# Editing a minibinder against a BFN domain

The target is a BFN domain-containing protein from Marispirochaeta.

Target sequence: MLSKVIYSGIEMKHTITVAEVQGIALDRESQLPIVLLKTSHPGRIIPIPVGPSEASAIIVEVEKVHPPRPLTHDLIAELFHRHNFSLLYSEIRDRIEDTYTAFIHYRRHFRKHSMEVRPSDAIALALRMEAPIHINPLLLAEAEHSLDVFRHLHGDDILLLEPDYRDHAV

Starting binder: NRLLRLARRYFRFGKRRLRRNGGDEDELEELERAYERVEEAAEEGDDDDEDPALVDAFIAFLQVFFRVLRRR

Co-folded model of the target and the binder:
Amino acid sequence: MLSKVIYSGIEMKHTITVAEVQGIALDRESQLPIVLLKTSHPGRIIPIPVGPSEASAIIVEVEKVHPPRPLTHDLIAELFHRHNFSLLYSEIRDRIEDTYTAFIHYRRHFRKHSMEVRPSDAIALALRMEAPIHINPLLLAEAEHSLDVFRHLHGDDILLLEPDYRDHAV
Amino acid sequence: NRLLRLARRYFRFGKRRLRRNGGDEDELEELERAYERVEEAAEEGDDDDEDPALVDAFIAFLQVFFRVLRRR
């Protein structure tokens, strides 16, 4: 059964699951930092393994740090601007074994495009260009219901990002 | 200064984690030196969060932070 994604600037009509970066888990057993996305409607935690430089790039975007020389995602955003592309949303689509697949959805004029990217780039570009992060609702069935449950089950230390990006109630 | 406060928060978190998980003294020293460079840049930059030296020091600190905390 194909899920239908409906995006509206005014309201989400049916089953669009949007996520925000809530924090980064530092699992000693894994070799990778894990970006924690918190979804809404329903609320779930999607753990996205990323590399160290990818985690740093996501923090730079979450914290709105603007280096004097553009980083890779700044360069991509500038190319979008110069060529009149706009990012509509990023998407975390599938989980294949222990990795996620991701896409960016963008447009120029009335023509829409998509491109497969690394999940870390999908997250960083969405943050940089202020676009939503969509989660395929089929991924929610195996997701943990809250940060507290995730922390209890995995025992990981979690670096919560600034309060502006966190829901107080779990 | 905002970037210094962020670096201090991450440094305290990373220091606690390294000590609890048996990180060696070289890793802790490397993290501390990277944090101290953020501190020095913040003092020299008159609390300007967009000062290039401060931003570069902060980004370098983040790279060290995730590198030393990714131990097997």

All structures and binding outcomes here are computed predictions, untested by experiment.

## Helix 1 and the middle of helix 3

Design 1 edits the binder with Y10M and V64A. Y10 packs against target I59 and L159 and hydrogen-bonds to target E63, while V64 has no steady contact. This variant is predicted to bind more tightly than the start, and both edits are kept. M10 retains only target L159, and binder L3 picks up target V65. These contacts don't clearly explain the gain.

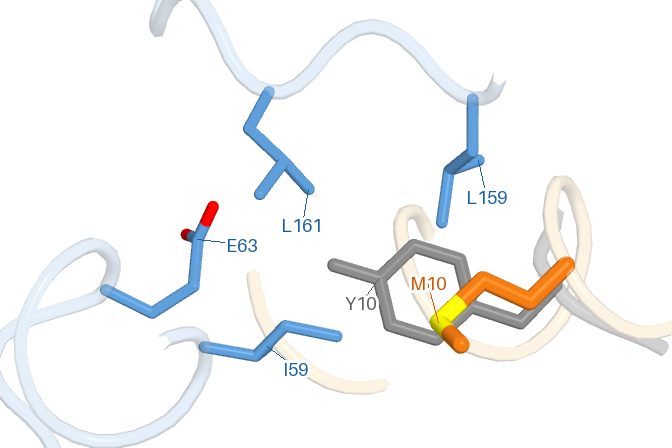
Y10M near target I59, E63 and L159, with the old side chain gray, the new one orange and target residues blue. In every panel, a dashed line is a polar contact in that particular model; the discussion ignores those that don't recur across predictions.

Design 2 tries R2Q, L6F, I59L and L62G. R2 salt-bridges target E63, which L6 also touches. Binder I59 grazes target V60, P67 and L71, and L62 rests on target S56 and I59. As modeled, the set appears to impair binding severely. F6 and L59 gain packing, probably too little to offset the lost salt bridge and the missing side chain at helix-destabilizing G62.

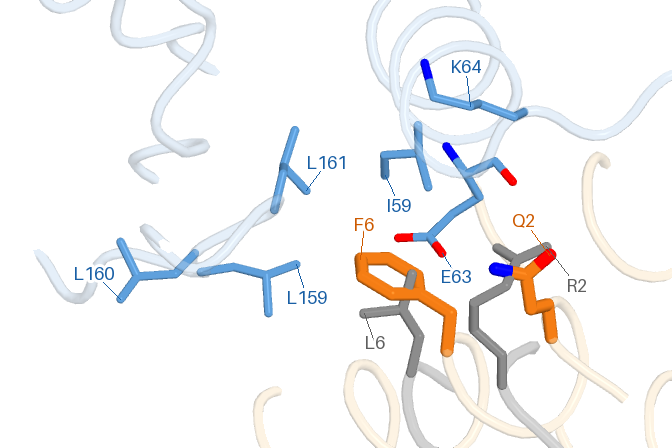
L6F and R2Q near target I59, E63, L159 and L161.

Design 3 combines R9I, V55F and F66V. R9 hydrogen-bonds to the target's L160 backbone, V55 touches target V65 and P67, and F66 nestles among target I24, L26, P33, P52, A55, S56 and I59. Set against the best design so far, its predicted binding is far inferior. No reliable pose emerges. Shrinking F66 is a plausible cause, though not isolated.

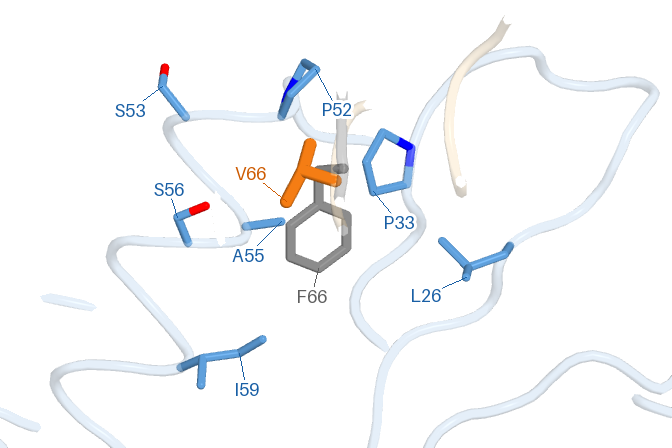
F66V laid onto the earlier pose, among target L26, P33, P52 and I59.

Design 4 makes L3I and Q63L. L3 contacts target V65, and Q63 brushes target S56. The computed outcome is negative for binding. Both new residues keep the same contacts, which leaves the drop unexplained.

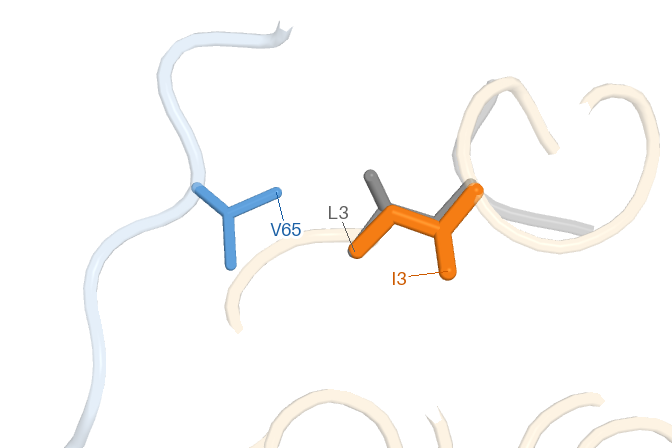
L3I beside target V65.

Design 5 pairs I59F with R72Y. Binder I59 grazes target V60, P67 and L71, while R72 has no steady partner. Against the best design so far, it ranks far lower for predicted binding. F59 packs against target V60 and L71, and Y72 forms a backbone hydrogen bond with target Q31, but binder F58 loses target V65. The bulkier F59 may displace its neighbor.

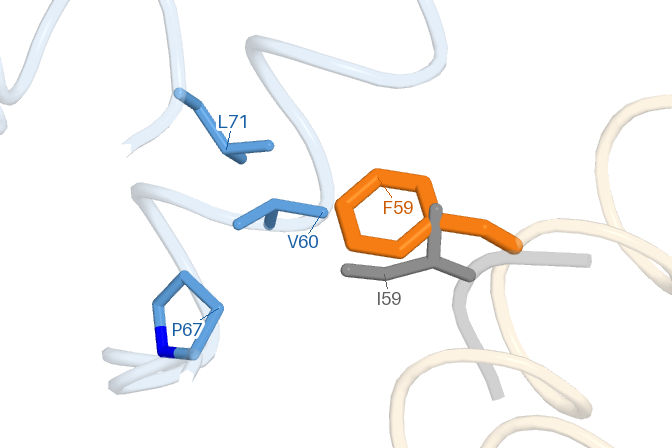
I59F near target V60, P67 and L71.

Design 6 brings F13Y, N21S and L62A. F13 lies on target L26, D157 and I158, N21 hydrogen-bonds to target R28, and L62 covers target S56 and I59. This variant is expected to bind far less tightly than the best design so far. Y13 bonds to the target's D157 backbone, but S21 loses its partner and A62 hardly reaches the target. As in design 2, trimming L62 may leave a gap.

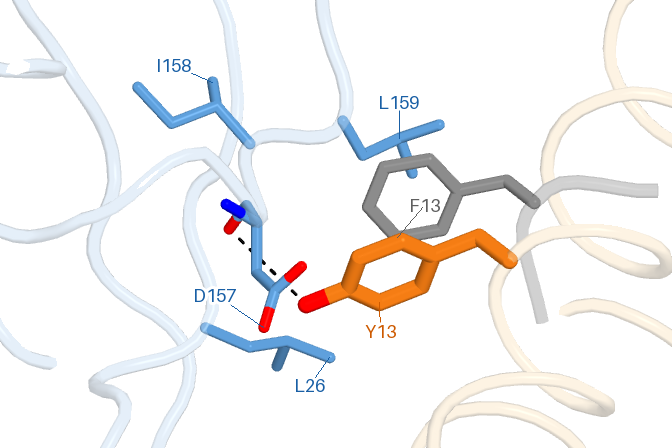
F13Y near target L26, D157 and I158.

## The target's V65–P68 loop and the pocket by P52

Design 7 is V55A, at a valine touching target V65 and P67. As modeled, it appears to enhance binding, and is carried forward. Binder A55 keeps target P67, and binder I59 now packs against target V60. A smaller, helix-friendly residue probably lets helix 3 settle against this loop.

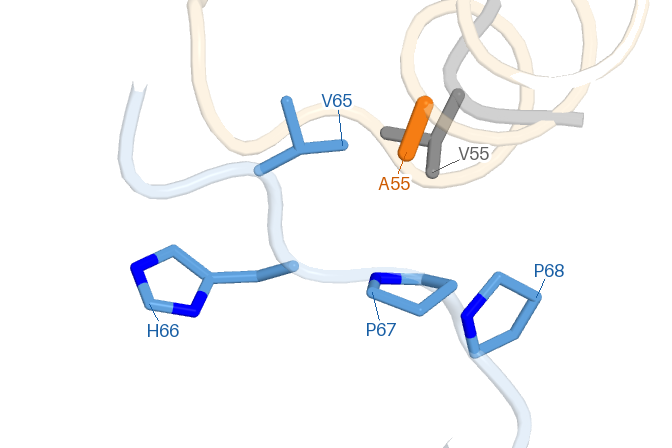
V55A beside target V65, H66, P67 and P68.

Design 8 tries F13N, F66M and R72H. F13 sits on target L26, D157 and I158, F66 fills the pocket by target P52, and R72 skims target Q31. Compared with the best design so far, predicted binding is inferior. N13 and H72 make only glancing contact, and M66 keeps just target P52 and A55. Reduced hydrophobic burial is the likely cost.

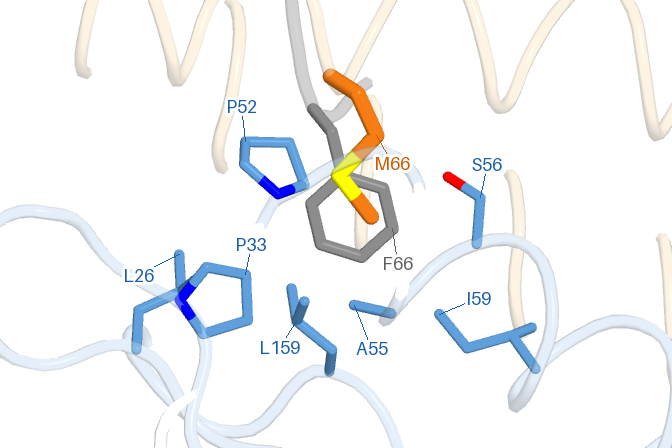
F66M among target L26, P33, P52, A55 and I59.

Design 9 combines R9Y, A55W and L69F, whose old residues contact the target's L160 backbone, P67 and L26, respectively. The computed result is strongly negative for binding. Y9 and F69 keep those partners and W55 spreads over target V60, V65, P67, P68 and L71, yet binder R2 loses target E63. Tryptophan may lever the binder out of position despite its added contacts.

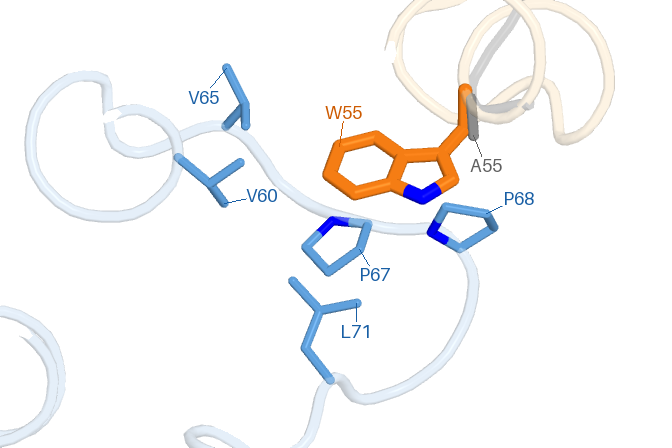
A55W near target V60, V65, P67 and L71, with the old binder laid onto the new pose.

Design 10 is L3N, replacing the leucine that rests on target V65. It ranks lower for predicted binding than the best design so far. N3 only grazes target E63 and V65, and binder L69 and R70 lose packing too. A polar amide seems a poor partner for the target's valine.

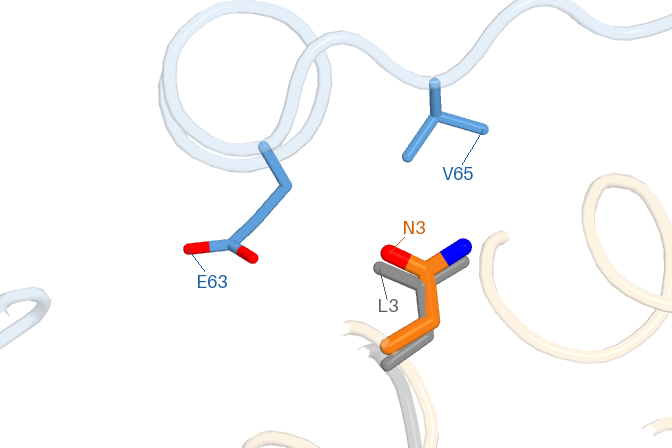
L3N near target E63 and V65.

## The flanks around target D157 and E63

Design 11 makes R17L, D46G and R70A. R17 touches target L26 and salt-bridges target D157, D46 has no steady contact, and R70 leans on target P52. The variant is predicted to bind more tightly than the best design so far, so all three edits stay. L17 packs against target L26 and D157, while A70 makes only light contact. Leucine may suit the hydrophobic target L26, with binder R20 still pairing with the aspartate, but no edit is isolated.

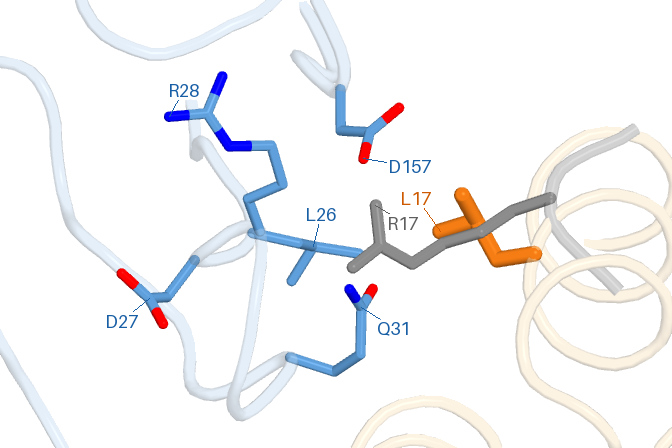
R17L near target L26, R28 and D157.

Design 12 tries R2E, L17M, R20M and R71Q. R2 and R20 salt-bridge target E63 and D157, respectively, L17 touches target L26 and D157, and R71 has no steady partner. The modeled set appears to impair binding greatly. E2 loses contact, and M17, M20 and Q71 merely brush the target. Removing both salt bridges, while placing an acid near target E63, is the likely problem.

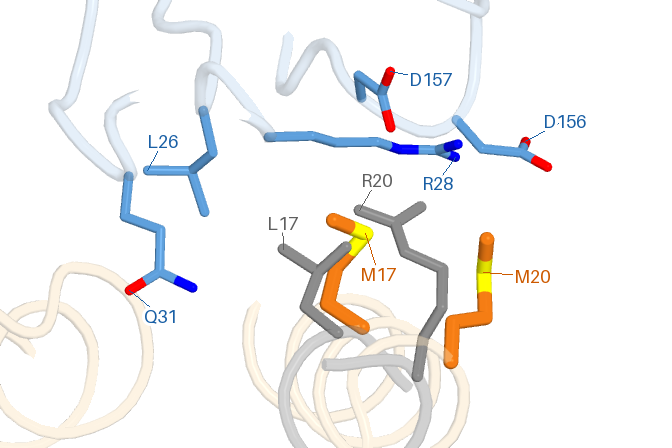
L17M and R20M near target L26, R28, D156 and D157.

Design 13 combines R2F, L6S, A55T and R71K. R2 pairs with target E63, L6 touches target E63 and L161, binder A55 meets target P67, and R71 is free. Beside the best design so far, predicted binding is far inferior. F2 packs against target E63 and S6 hydrogen-bonds to it, T55 adds target V65, and K71 reaches target Q31. The lost salt bridge and the return of a branched residue at binder position 55 may both hurt.

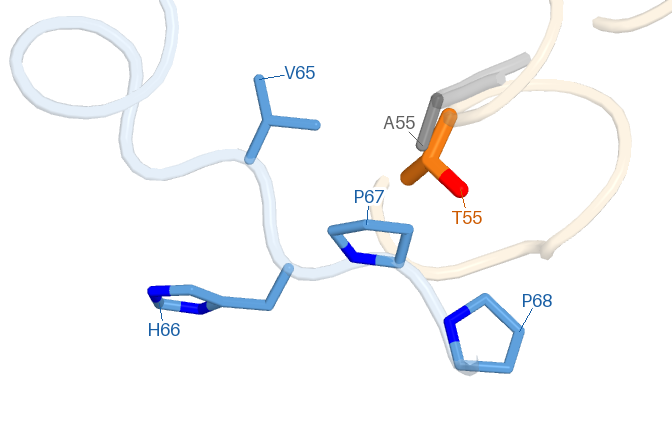
A55T beside target V65, H66, P67 and P68.

Design 14 makes F13L, G23A, Q63N and R72Q. F13 contacts target L26, D157 and I158, Q63 skims target S56, and the other two lack steady contacts. The computed outcome is positive for binding, and all four are kept. L13 holds target L26 and D157, N63 hydrogen-bonds to target S56, and binder F65 and L69 gain target L26. The shorter amide may fit the serine better, and leucine may leave its neighbors more room.

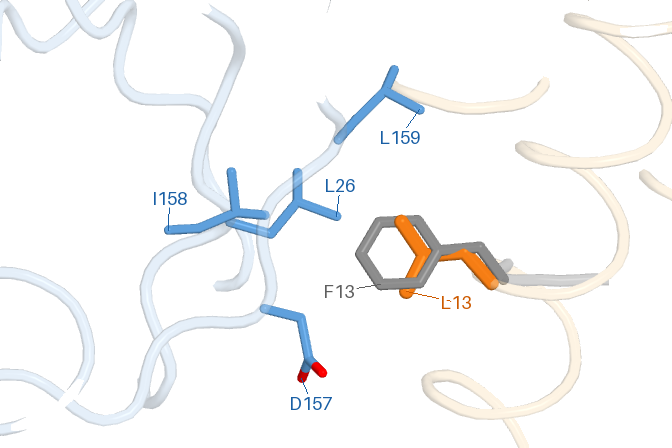
F13L near target L26, D157 and I158.

Design 15 is E50T, at a loop residue that grazes target H66. It ranks about equal to the best design so far for predicted binding, and is not kept. T50 makes the same faint contact, suggesting little depends on it.

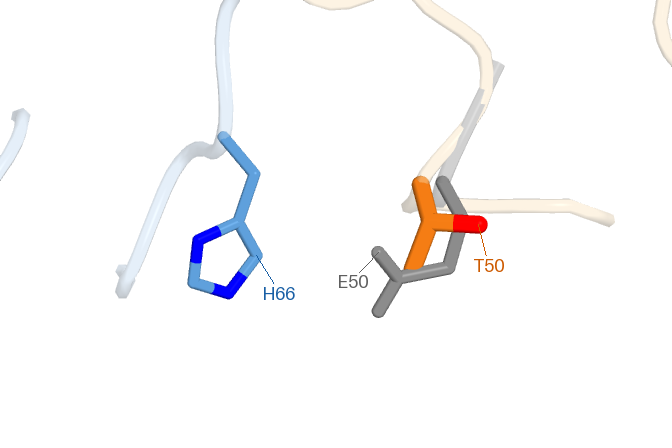
E50T beside target H66.

## The interface as a whole

Design 14 is the overall best, with far better predicted binding than the start. It carries Y10M, F13L, R17L, G23A, D46G, V55A, Q63N, V64A, R70A and R72Q.

Final binder: NRLLRLARRMFRLGKRLLRRNGADEDELEELERAYERVEEAAEEGGDDDEDPALADAFIAFLNAFFRVLARQ

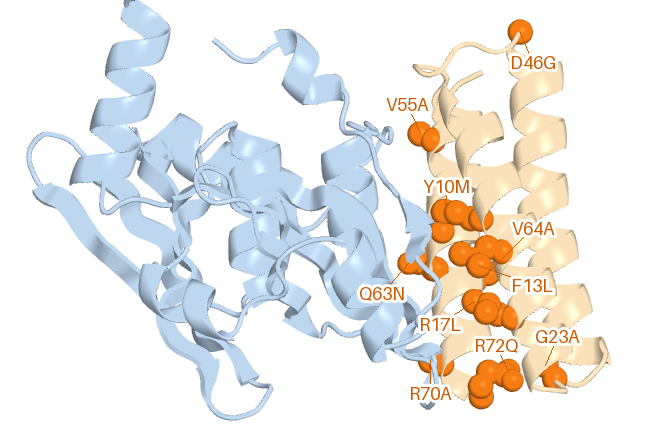
The final complex, with the target pale blue, the binder pale orange and side chains that differ from the start as orange spheres.

The predictions favor a hydrophobic center, with binder F66 in the pocket by target P52, L62 against target S56 and I59, and leucines 13, 17 and 69 around target L26. Around it, they favor binder arginines 2 and 20 facing target E63 and D157, and a short amide at 63 for target S56. These preferences are inferred from grouped edits. Single edits give firmer support for alanine over valine at binder position 55 and leucine over asparagine at 3.

The predictions argue against shrinking binder L62 or F66, removing the charge at 2 or 20, and placing aromatic rings at 55 or 59, where the target's loop seems to leave little room.